# Reading a nanobody interface on a carrier domain protein

The target is a carrier domain-containing protein from Actinomycetes, or possibly a single domain of it. Our binder, a nanobody, meets it at a site made of helical surfaces and nearby loops, including both ends of the chain.

Target sequence: MSPAELEEILTRVVHPDDPHRRVLLPDEQLDTPLDDLDVDSLSRAEMVAVLGDTYRIDISDEQAAALDTPRAVLEFVSAHATPGGPWA

Starting nanobody: QVQLVESGGGLVQAGGSLRLSCAASGRTSSIFYMAWFRRAPGKEREFVAAIFWSDGSTYYTDSVKGRFTISRDHAKNTVSLQMNSLRPEDTAVYYCAAYYFGGRPGRLGTSWGQGTRVTVSA

Computed backbone of the complex, before any changes:
Amino acid sequence: MSPAELEEILTRVVHPDDPHRRVLLPDEQLDTPLDDLDVDSLSRAEMVAVLGDTYRIDISDEQAAALDTPRAVLEFVSAHATPGGPWA
Amino acid sequence: QVQLVESGGGLVQAGGSLRLSCAASGRTSSIFYMAWFRRAPGKEREFVAAIFWSDGSTYYTDSVKGRFTISRDHAKNTVSLQMNSLRPEDTAVYYCAAYYFGGRPGRLGTSWGQGTRVTVSA
Repeated sequence: MSPAELEEILTRVVHPDDPHRRVLLPDEQLDTPLDDLDVDSLSRAEMVAVLGDTYRIDISDEQAAALDTPRAVLEFVSAHATPGGPWA
Repeated sequence: QVQLVESGGGLVQAGGSLRLSCAASGRTSSIFYMAWFRRAPGKEREFVAAIFWSDGSTYYTDSVKGRFTISRDHAKNTVSLQMNSLRPEDTAVYYCAAYYFGGRPGRLGTSWGQGTRVTVSA
């Protein structure tokens, strides 16, 4: 998973109706809490659902609670997804 | 809704090349990524390659790395699969898929093409 893929997911869950607003994840934002990036609890739940669907991961409630920064998300997906594995 | 039409399948000798195309229409602005899958006779559908719409990042199953290249044409909403160094085990029906945001929270919609047959003779 790349930061640009995560940016697209977050942009769509945070700003679903605004084509001019984006969530950006430059390197210095990767350790910023999602709450400080305007990702509220609903948007976070939607992000988790999209990640599980896209990368075919069964994400537990405990695992979801640990996904509190963009870096945590990127590392989690890297550790649990196999690019050549089963896909939708 | 996204509609998909594949083309480019056919019969080719081992070592040869084919280029598959998949044209997307409908709500194409909502596409998150597109992918190719294949189903060989008597086998389950398997992932071949994917390309993400935002940055063009690509993913491949191990058996096709270095031989197949997925690409997209921004202007035509078309995804292509260039298949080189084809082997008899690449014989399958190839399906295009699109995964898109459907306006429902936390769910990607999925569309599938009808499939295009690729036969690789020894």

Every structure and outcome here is computed rather than measured, with each swap judged from a predicted interface. Residues are numbered sequentially along each chain, not by an antibody scheme. Swaps are always in the binder, and each mutant is compared with the reference, the best design so far.

## CDR2 and CDR1 around the target's Trp87

Phe52, in the binder's CDR2, rests against the target's Glu5, Thr54 and Trp87. Is the Phe52Arg mutant a stronger binder? No, it is predicted to be weaker. Its pose is too uncertain to read contacts from, but a flexible, charged chain is probably a poor substitute for a flat ring.

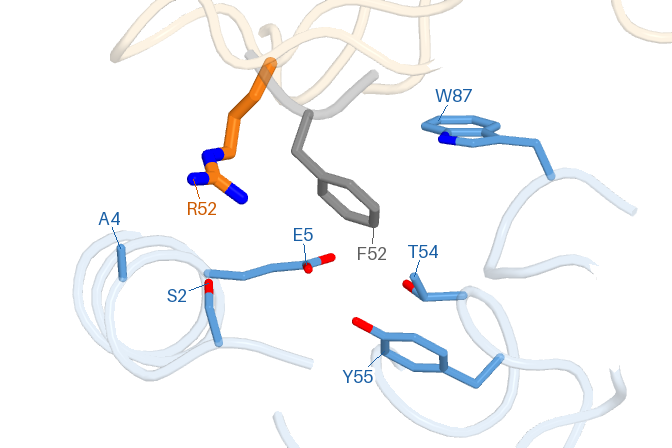
Phe52Arg, with the old side chain in gray, the new one in orange, and target residues including Glu5, Thr54 and Trp87 in blue. The close-ups each come from a single predicted structure, whose polar contacts are dashed; some don't hold up in repeat predictions, and the text doesn't count them.

In the same loop, Tyr59 hydrogen-bonds to the target's Glu5 and lies against its Pro83 and Trp87. Does binding rise after Tyr59Met? No, predicted binding stays about flat, and we keep tyrosine. With no reliable pose for the mutant, we cannot tell whether methionine takes over any of the ring's contacts.

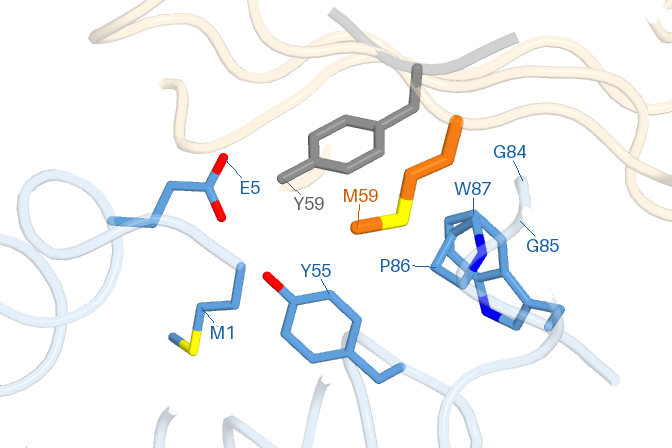
Tyr59Met beside the target's Glu5, Tyr55, Pro86 and Trp87.

Return to Phe52 and its seat on the target's Glu5, Thr54 and Trp87. Does Phe52Lys make the nanobody bind better? No, it is expected to bind worse. Again no trustworthy pose emerges. Lysine could in principle pair with the glutamate, but that apparently does not repay the loss of the ring.

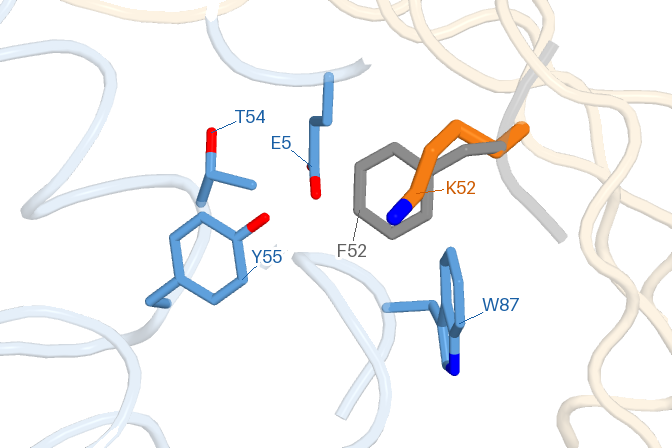
Phe52Lys among the target's Glu5, Thr54, Tyr55 and Trp87.

Tyr33, in CDR1, touches the target's Thr54 and Trp87 and hydrogen-bonds to the latter. Is Tyr33Gly a stronger binder? No, the prediction is for a weaker one. Its placement is uncertain, though glycine has no side chain to offer and may also loosen the loop.

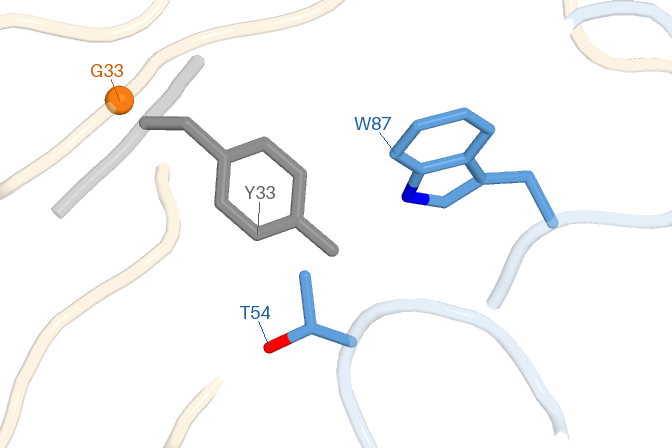
Tyr33Gly laid onto the reference's pose, with the target's Thr54 and Trp87.

## CDR3 and CDR2 against the helices

Phe101, in CDR3, sits against the target's Ile9, Arg12 and Val50. Does binding rise after Phe101Trp? Yes, predicted binding rises sharply, and this mutant becomes the reference.

Tryptophan keeps those neighbors and also reaches the target's Glu8, both touching it and hydrogen-bonding to it. Elsewhere, binder Phe52 gains contact with target Tyr55, while binder Ser29 loses a backbone hydrogen bond to target Arg12. The indole probably suits this spot because it offers a broader nonpolar face along with an NH donor, which phenylalanine lacks.

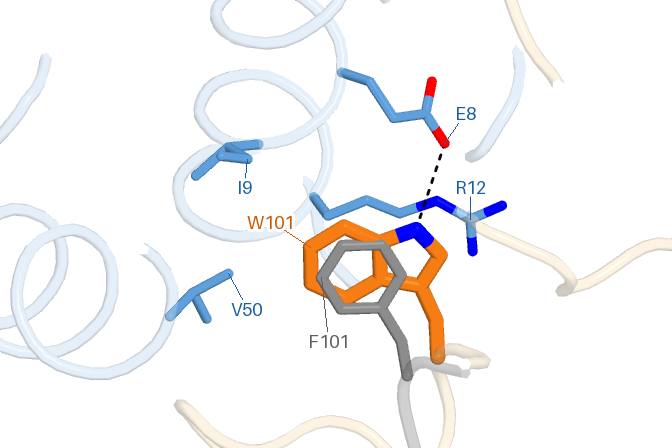
Phe101Trp with the target's Glu8, Ile9, Arg12 and Val50.

The binder's Phe52 now touches the target's Glu5, Thr54, Tyr55 and Trp87. Does Phe52Asn improve binding? No, modelled binding is far worse. Asparagine only grazes the target's Glu5 and Glu8, and the pose shifts: binder Tyr33 leaves target Thr54 for Glu5, and binder Tyr59 loses its hydrogen bond to that glutamate. Since a neutral replacement also suffers, the missing ring looks like the common cause.

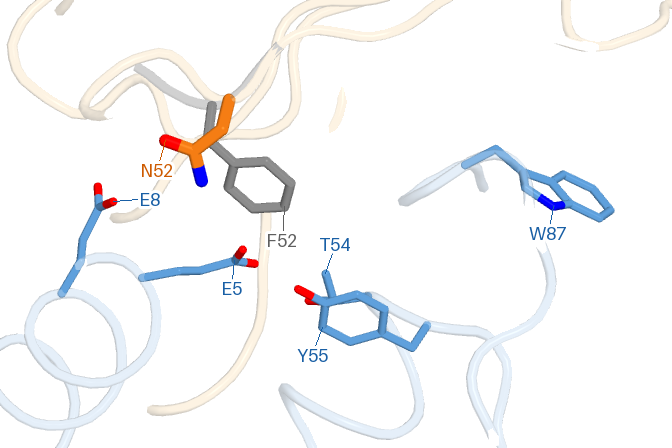
Phe52Asn with the target's Glu5, Glu8, Thr54, Tyr55 and Trp87.

Tyr99, in CDR3, makes a hydrogen bond to the target's Arg56. Is Tyr99Leu a stronger binder? No, it is predicted to bind about as well, so the reference stands. Leucine settles against the target's Trp87 in a shifted pose. Binder Tyr33 picks up target Glu5 and Pro86, while binder Phe52 lets go of target Thr54 and Tyr55. Such gains and losses may roughly cancel.

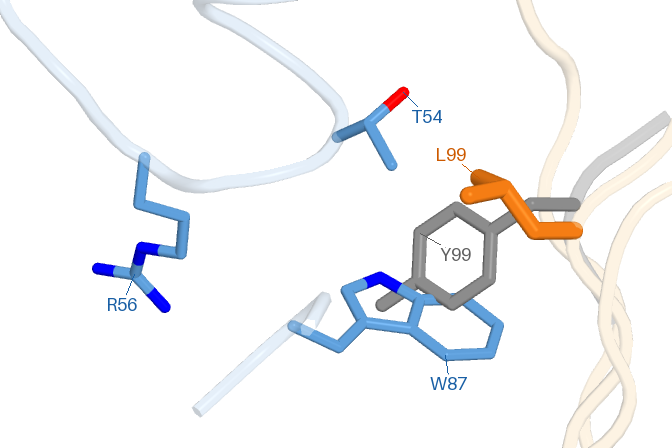
Tyr99Leu near the target's Thr54, Arg56 and Trp87.

## The rings of CDR1 and CDR2, and the flank of CDR3

Phe32, in CDR1, leans on the target's Glu8 and Ile9. Does binding rise after Phe32Glu? No, computed binding falls steeply. The nanobody adopts a different pose, in which the new glutamate has no lasting partner. A likely reason is that the swap both uncovers the target's nonpolar Ile9 and brings a negative charge toward its Glu8.

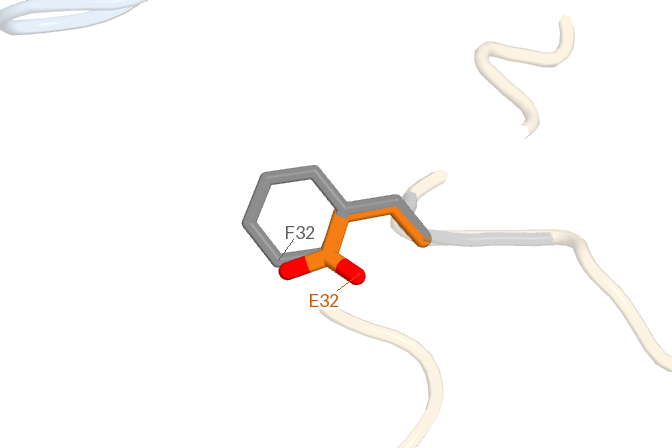
Phe32Glu, with the reference binder laid onto the new pose and no target residue near enough to draw.

Gly106, in CDR3, just brushes the target's Glu46, Ala49 and Val50. Does Gly106Trp make the nanobody bind better? No, it is predicted to bind worse. Tryptophan does reach the target's Val13, Pro16 and Glu46, so the contacts alone do not explain the drop. Perhaps the loop needs glycine's backbone freedom.

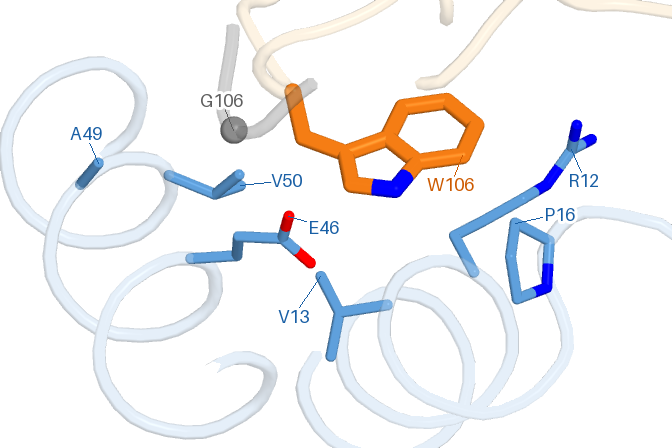
Gly106Trp with the target's Val13, Pro16, Glu46, Ala49 and Val50.

In this reference, the binder's Tyr33 still lies against the target's Thr54 and Trp87. Is Tyr33Gln a stronger binder? No, it is expected to be much weaker. Glutamine touches target Thr54 and hydrogen-bonds to its backbone and to target Arg56. Yet the Trp87 contact goes, the pose shifts, and binder Tyr59 parts from target Glu5. New hydrogen bonds seem unable to replace a ring that helps seat its neighbors.

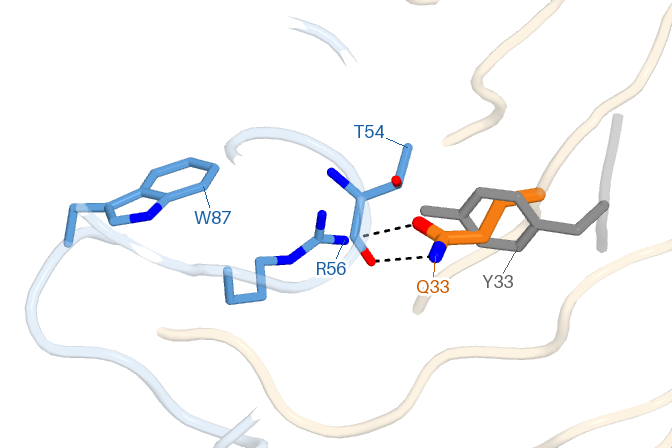
Tyr33Gln with the target's Thr54, Arg56 and Trp87.

The binder's Tyr59 now rests on the target's Glu5 and Trp87, with hydrogen bonds to Glu5 and the backbone of Met1. Does binding rise after Tyr59Ile? No, it falls a long way in the prediction. Isoleucine merely skims the target's Tyr55 and Trp87, and has no hydroxyl to bond with. Why was methionine tolerated? Its longer, unbranched chain may fit more easily, but it also faced a different reference, so the comparison is loose.

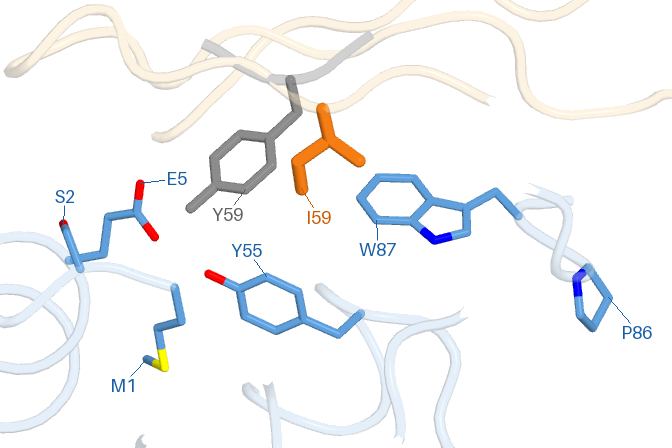
Tyr59Ile with the target's Met1, Glu5, Tyr55 and Trp87.

## Along CDR3

Thr110, late in CDR3, has no consistent contact with the target. Does Thr110Glu make the nanobody bind better? Yes, predicted binding goes up, and the reference now carries Phe101Trp + Thr110Glu. Glutamate has no consistent partner either, so the contacts offer no explanation. An effect on loop shape or overall charge is possible.

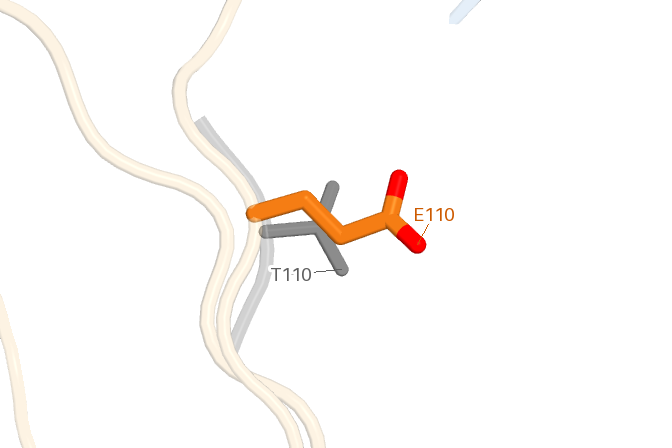
Thr110Glu, with no target residue close enough to draw.

The binder's Trp101 covers the target's Glu8, Ile9, Arg12 and Val50 and hydrogen-bonds to Glu8. Is Trp101Phe, the reverse of our earlier swap, a stronger binder? No, it is modelled as far weaker. The Glu8 contacts vanish, as do those of binder Phe52 with target Tyr55 and binder Tyr99 with target Arg56. Binder Ser29 regains its bond to target Arg12 and binder Leu108 meets target Val50, apparently too little to compensate. The indole is thus favored in both directions.

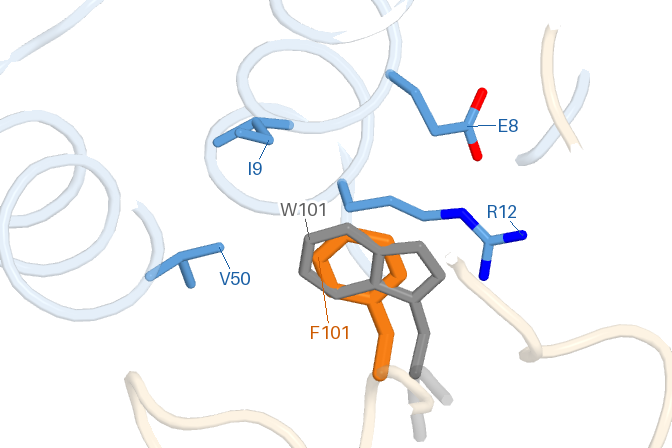
Trp101Phe with the target's Glu8, Ile9, Arg12 and Val50.

## CDR2 and the target's amino terminus

The binder's Phe52 remains among the target's Glu5, Thr54, Tyr55 and Trp87. Does binding rise after Phe52Arg on this reference? No, computed binding drops heavily. Arginine touches target Glu5 and forms a salt bridge with Glu8, but abandons the ring's other partners. Binder Tyr33 also loses target Thr54, and binder Asp55 loses target Ser2 and Ala4. Even with a salt bridge, the ring's packing appears hard to replace.

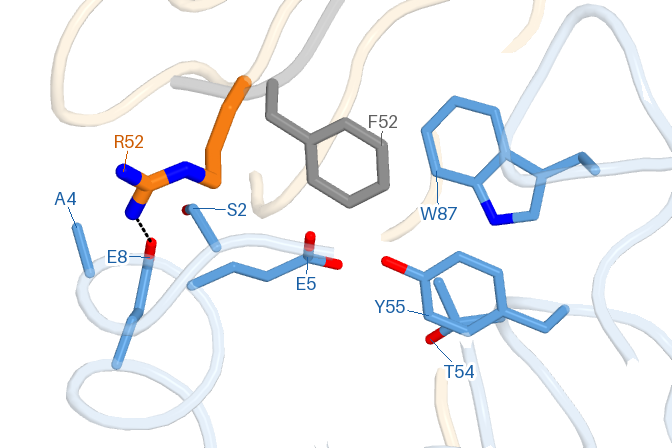
Phe52Arg with the target's Glu5, Glu8, Thr54, Tyr55 and Trp87.

Asp55, in CDR2, hydrogen-bonds to the target's Ser2 and touches its Ala4, while sitting near the like charge of its Glu5. Does Asp55Lys improve binding? No, the mutant is predicted to bind far worse. Lysine keeps only the Ala4 contact, and binder Tyr59 comes away from target Trp87. Aspartate is a good hydrogen-bond acceptor for the start of a helix, and that role probably outweighs the nearby repulsion.

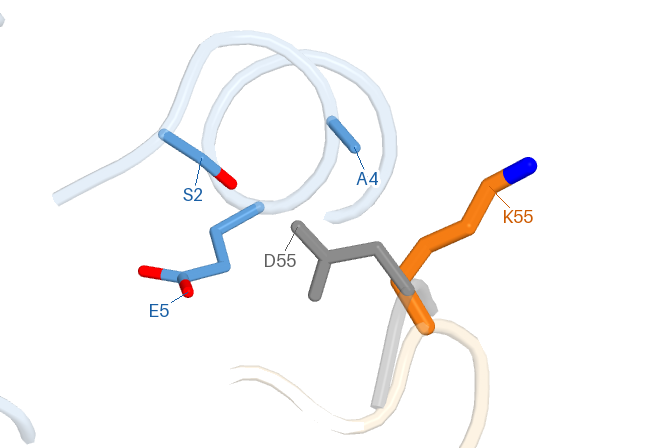
Asp55Lys beside the target's Ser2, Ala4 and Glu5.

## CDR3 and the stretch from target Glu46 to Arg56

Recall that the binder's Tyr99 hydrogen-bonds to the target's Arg56. Is Tyr99Arg a stronger binder? No, it is expected to be weaker. Arginine makes a salt bridge with target Asp53 instead, while binder Tyr33 loses target Thr54 and binder Phe52 loses target Tyr55. Leucine gave up the same hydrogen bond at little cost, so the trouble may lie in placing a positive charge near the target's Arg56.

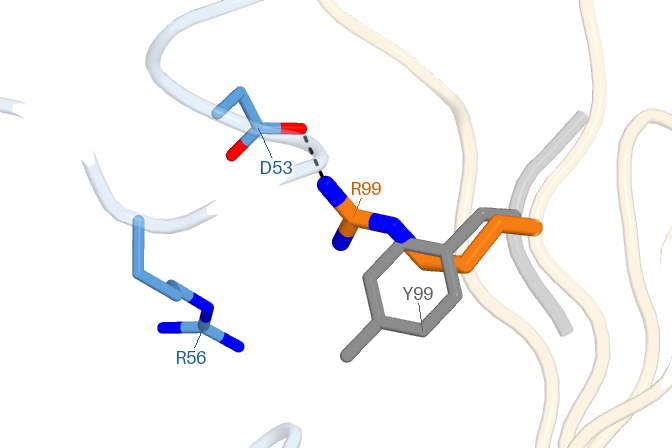
Tyr99Arg with the target's Asp53 and Arg56.

Pro105, in CDR3, makes only glancing contact with the target's Glu46. Does binding rise after Pro105Tyr? No, modelled binding falls. Tyrosine finds no stable partner. The binder's framework residue Phe47 gains target Pro83 and Gly84, but binder Phe52 and Tyr59 both lose target Trp87. Proline may help indirectly, by holding the loop in shape.

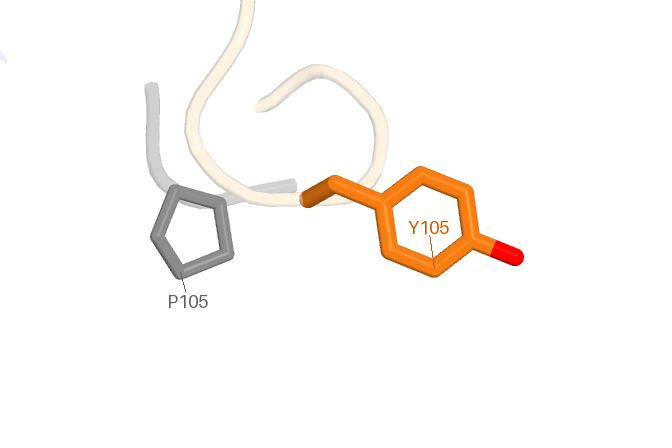
Pro105Tyr, with the reference binder laid onto the new pose and no target residue near enough to draw.

## CDR2 and CDR1 along the target's first helix

In the current reference, the binder's Tyr59 hydrogen-bonds to the target's Glu5 and lies against both it and Trp87. Does Tyr59Ile make this nanobody bind better? No, predicted binding is again far worse. Isoleucine holds no lasting contact, which supports the idea that a short, branched chain cannot reach tyrosine's partners.

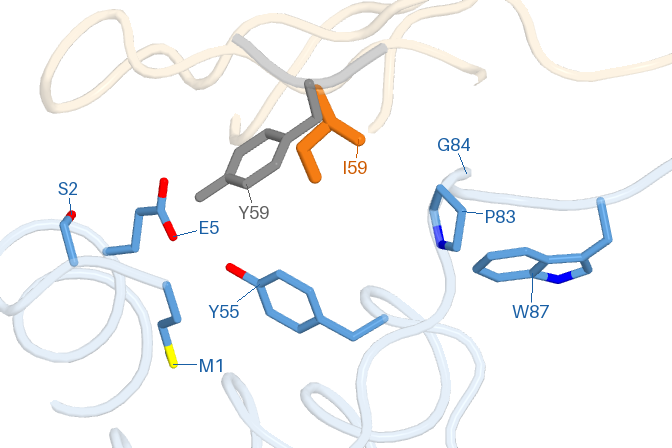
Tyr59Ile with the target's Glu5, Tyr55, Pro83 and Trp87.

Ser30, in CDR1, only just reaches the target's Arg12. Is Ser30Asp a stronger binder? Yes, it is predicted to be stronger, and it becomes the reference. Aspartate forms a salt bridge with that arginine. The gain probably comes from adding a charge pair where there is little existing contact to sacrifice.

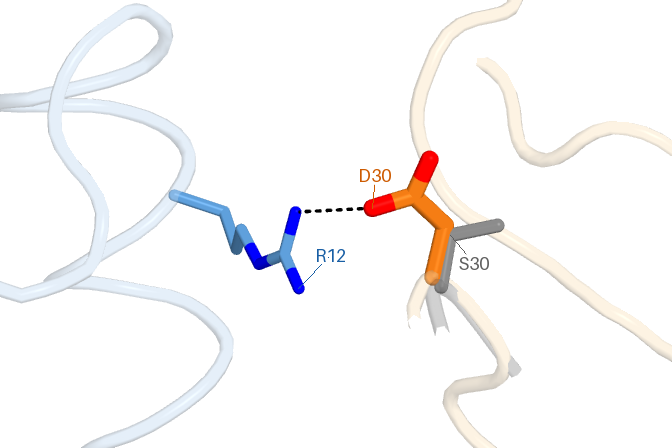
Ser30Asp beside the target's Arg12.

## The whole interface

The best design carries Ser30Asp + Phe101Trp + Thr110Glu. It ranks far above the start in predicted binding, and its interface is modelled with moderate confidence.

Final nanobody: QVQLVESGGGLVQAGGSLRLSCAASGRTSDIFYMAWFRRAPGKEREFVAAIFWSDGSTYYTDSVKGRFTISRDHAKNTVSLQMNSLRPEDTAVYYCAAYYWGGRPGRLGESWGQGTRVTVSA

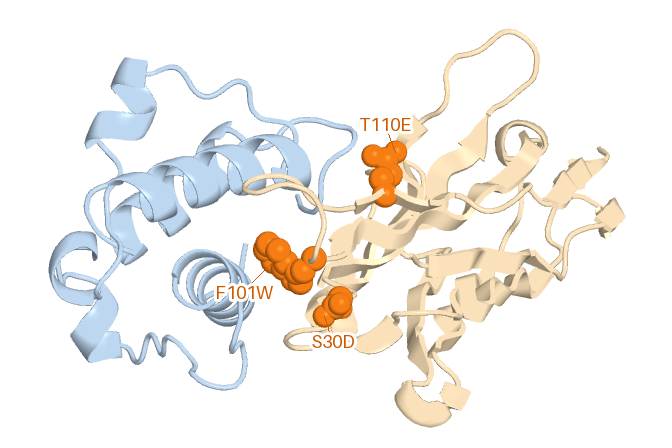
The final complex, with the target in pale blue, the binder in pale orange, and the side chains that differ from the start as orange spheres.

What, then, does this target want from a binder? The predictions favor an aromatic face. Binder position 101 prefers tryptophan, which covers the target's Ile9, Arg12 and Val50 while bonding to Glu8. Beside it, keep Phe32 on target Glu8 and Ile9, Tyr33 on target Thr54, and Phe52 across target Glu5, Thr54 and Tyr55. Position 59 is well served by tyrosine, linking target Glu5 and Trp87, although methionine ranks about level with it in the starting design.

Around those rings, the predictions favor acidic binder residues: Asp30 paired with target Arg12, Asp55 bonded to target Ser2, and Glu110 for reasons the contacts do not show. In CDR3, position 99 accepts tyrosine or leucine better than arginine, and Pro105 and Gly106 fare better than the bulky rings tried in their place.

They argue against trading the central rings for small, polar or charged side chains, against isoleucine at position 59, and against adding positive charge simply because the target has acidic residues nearby. Here, a new salt bridge or hydrogen bond appears to help only when the aromatic packing survives it.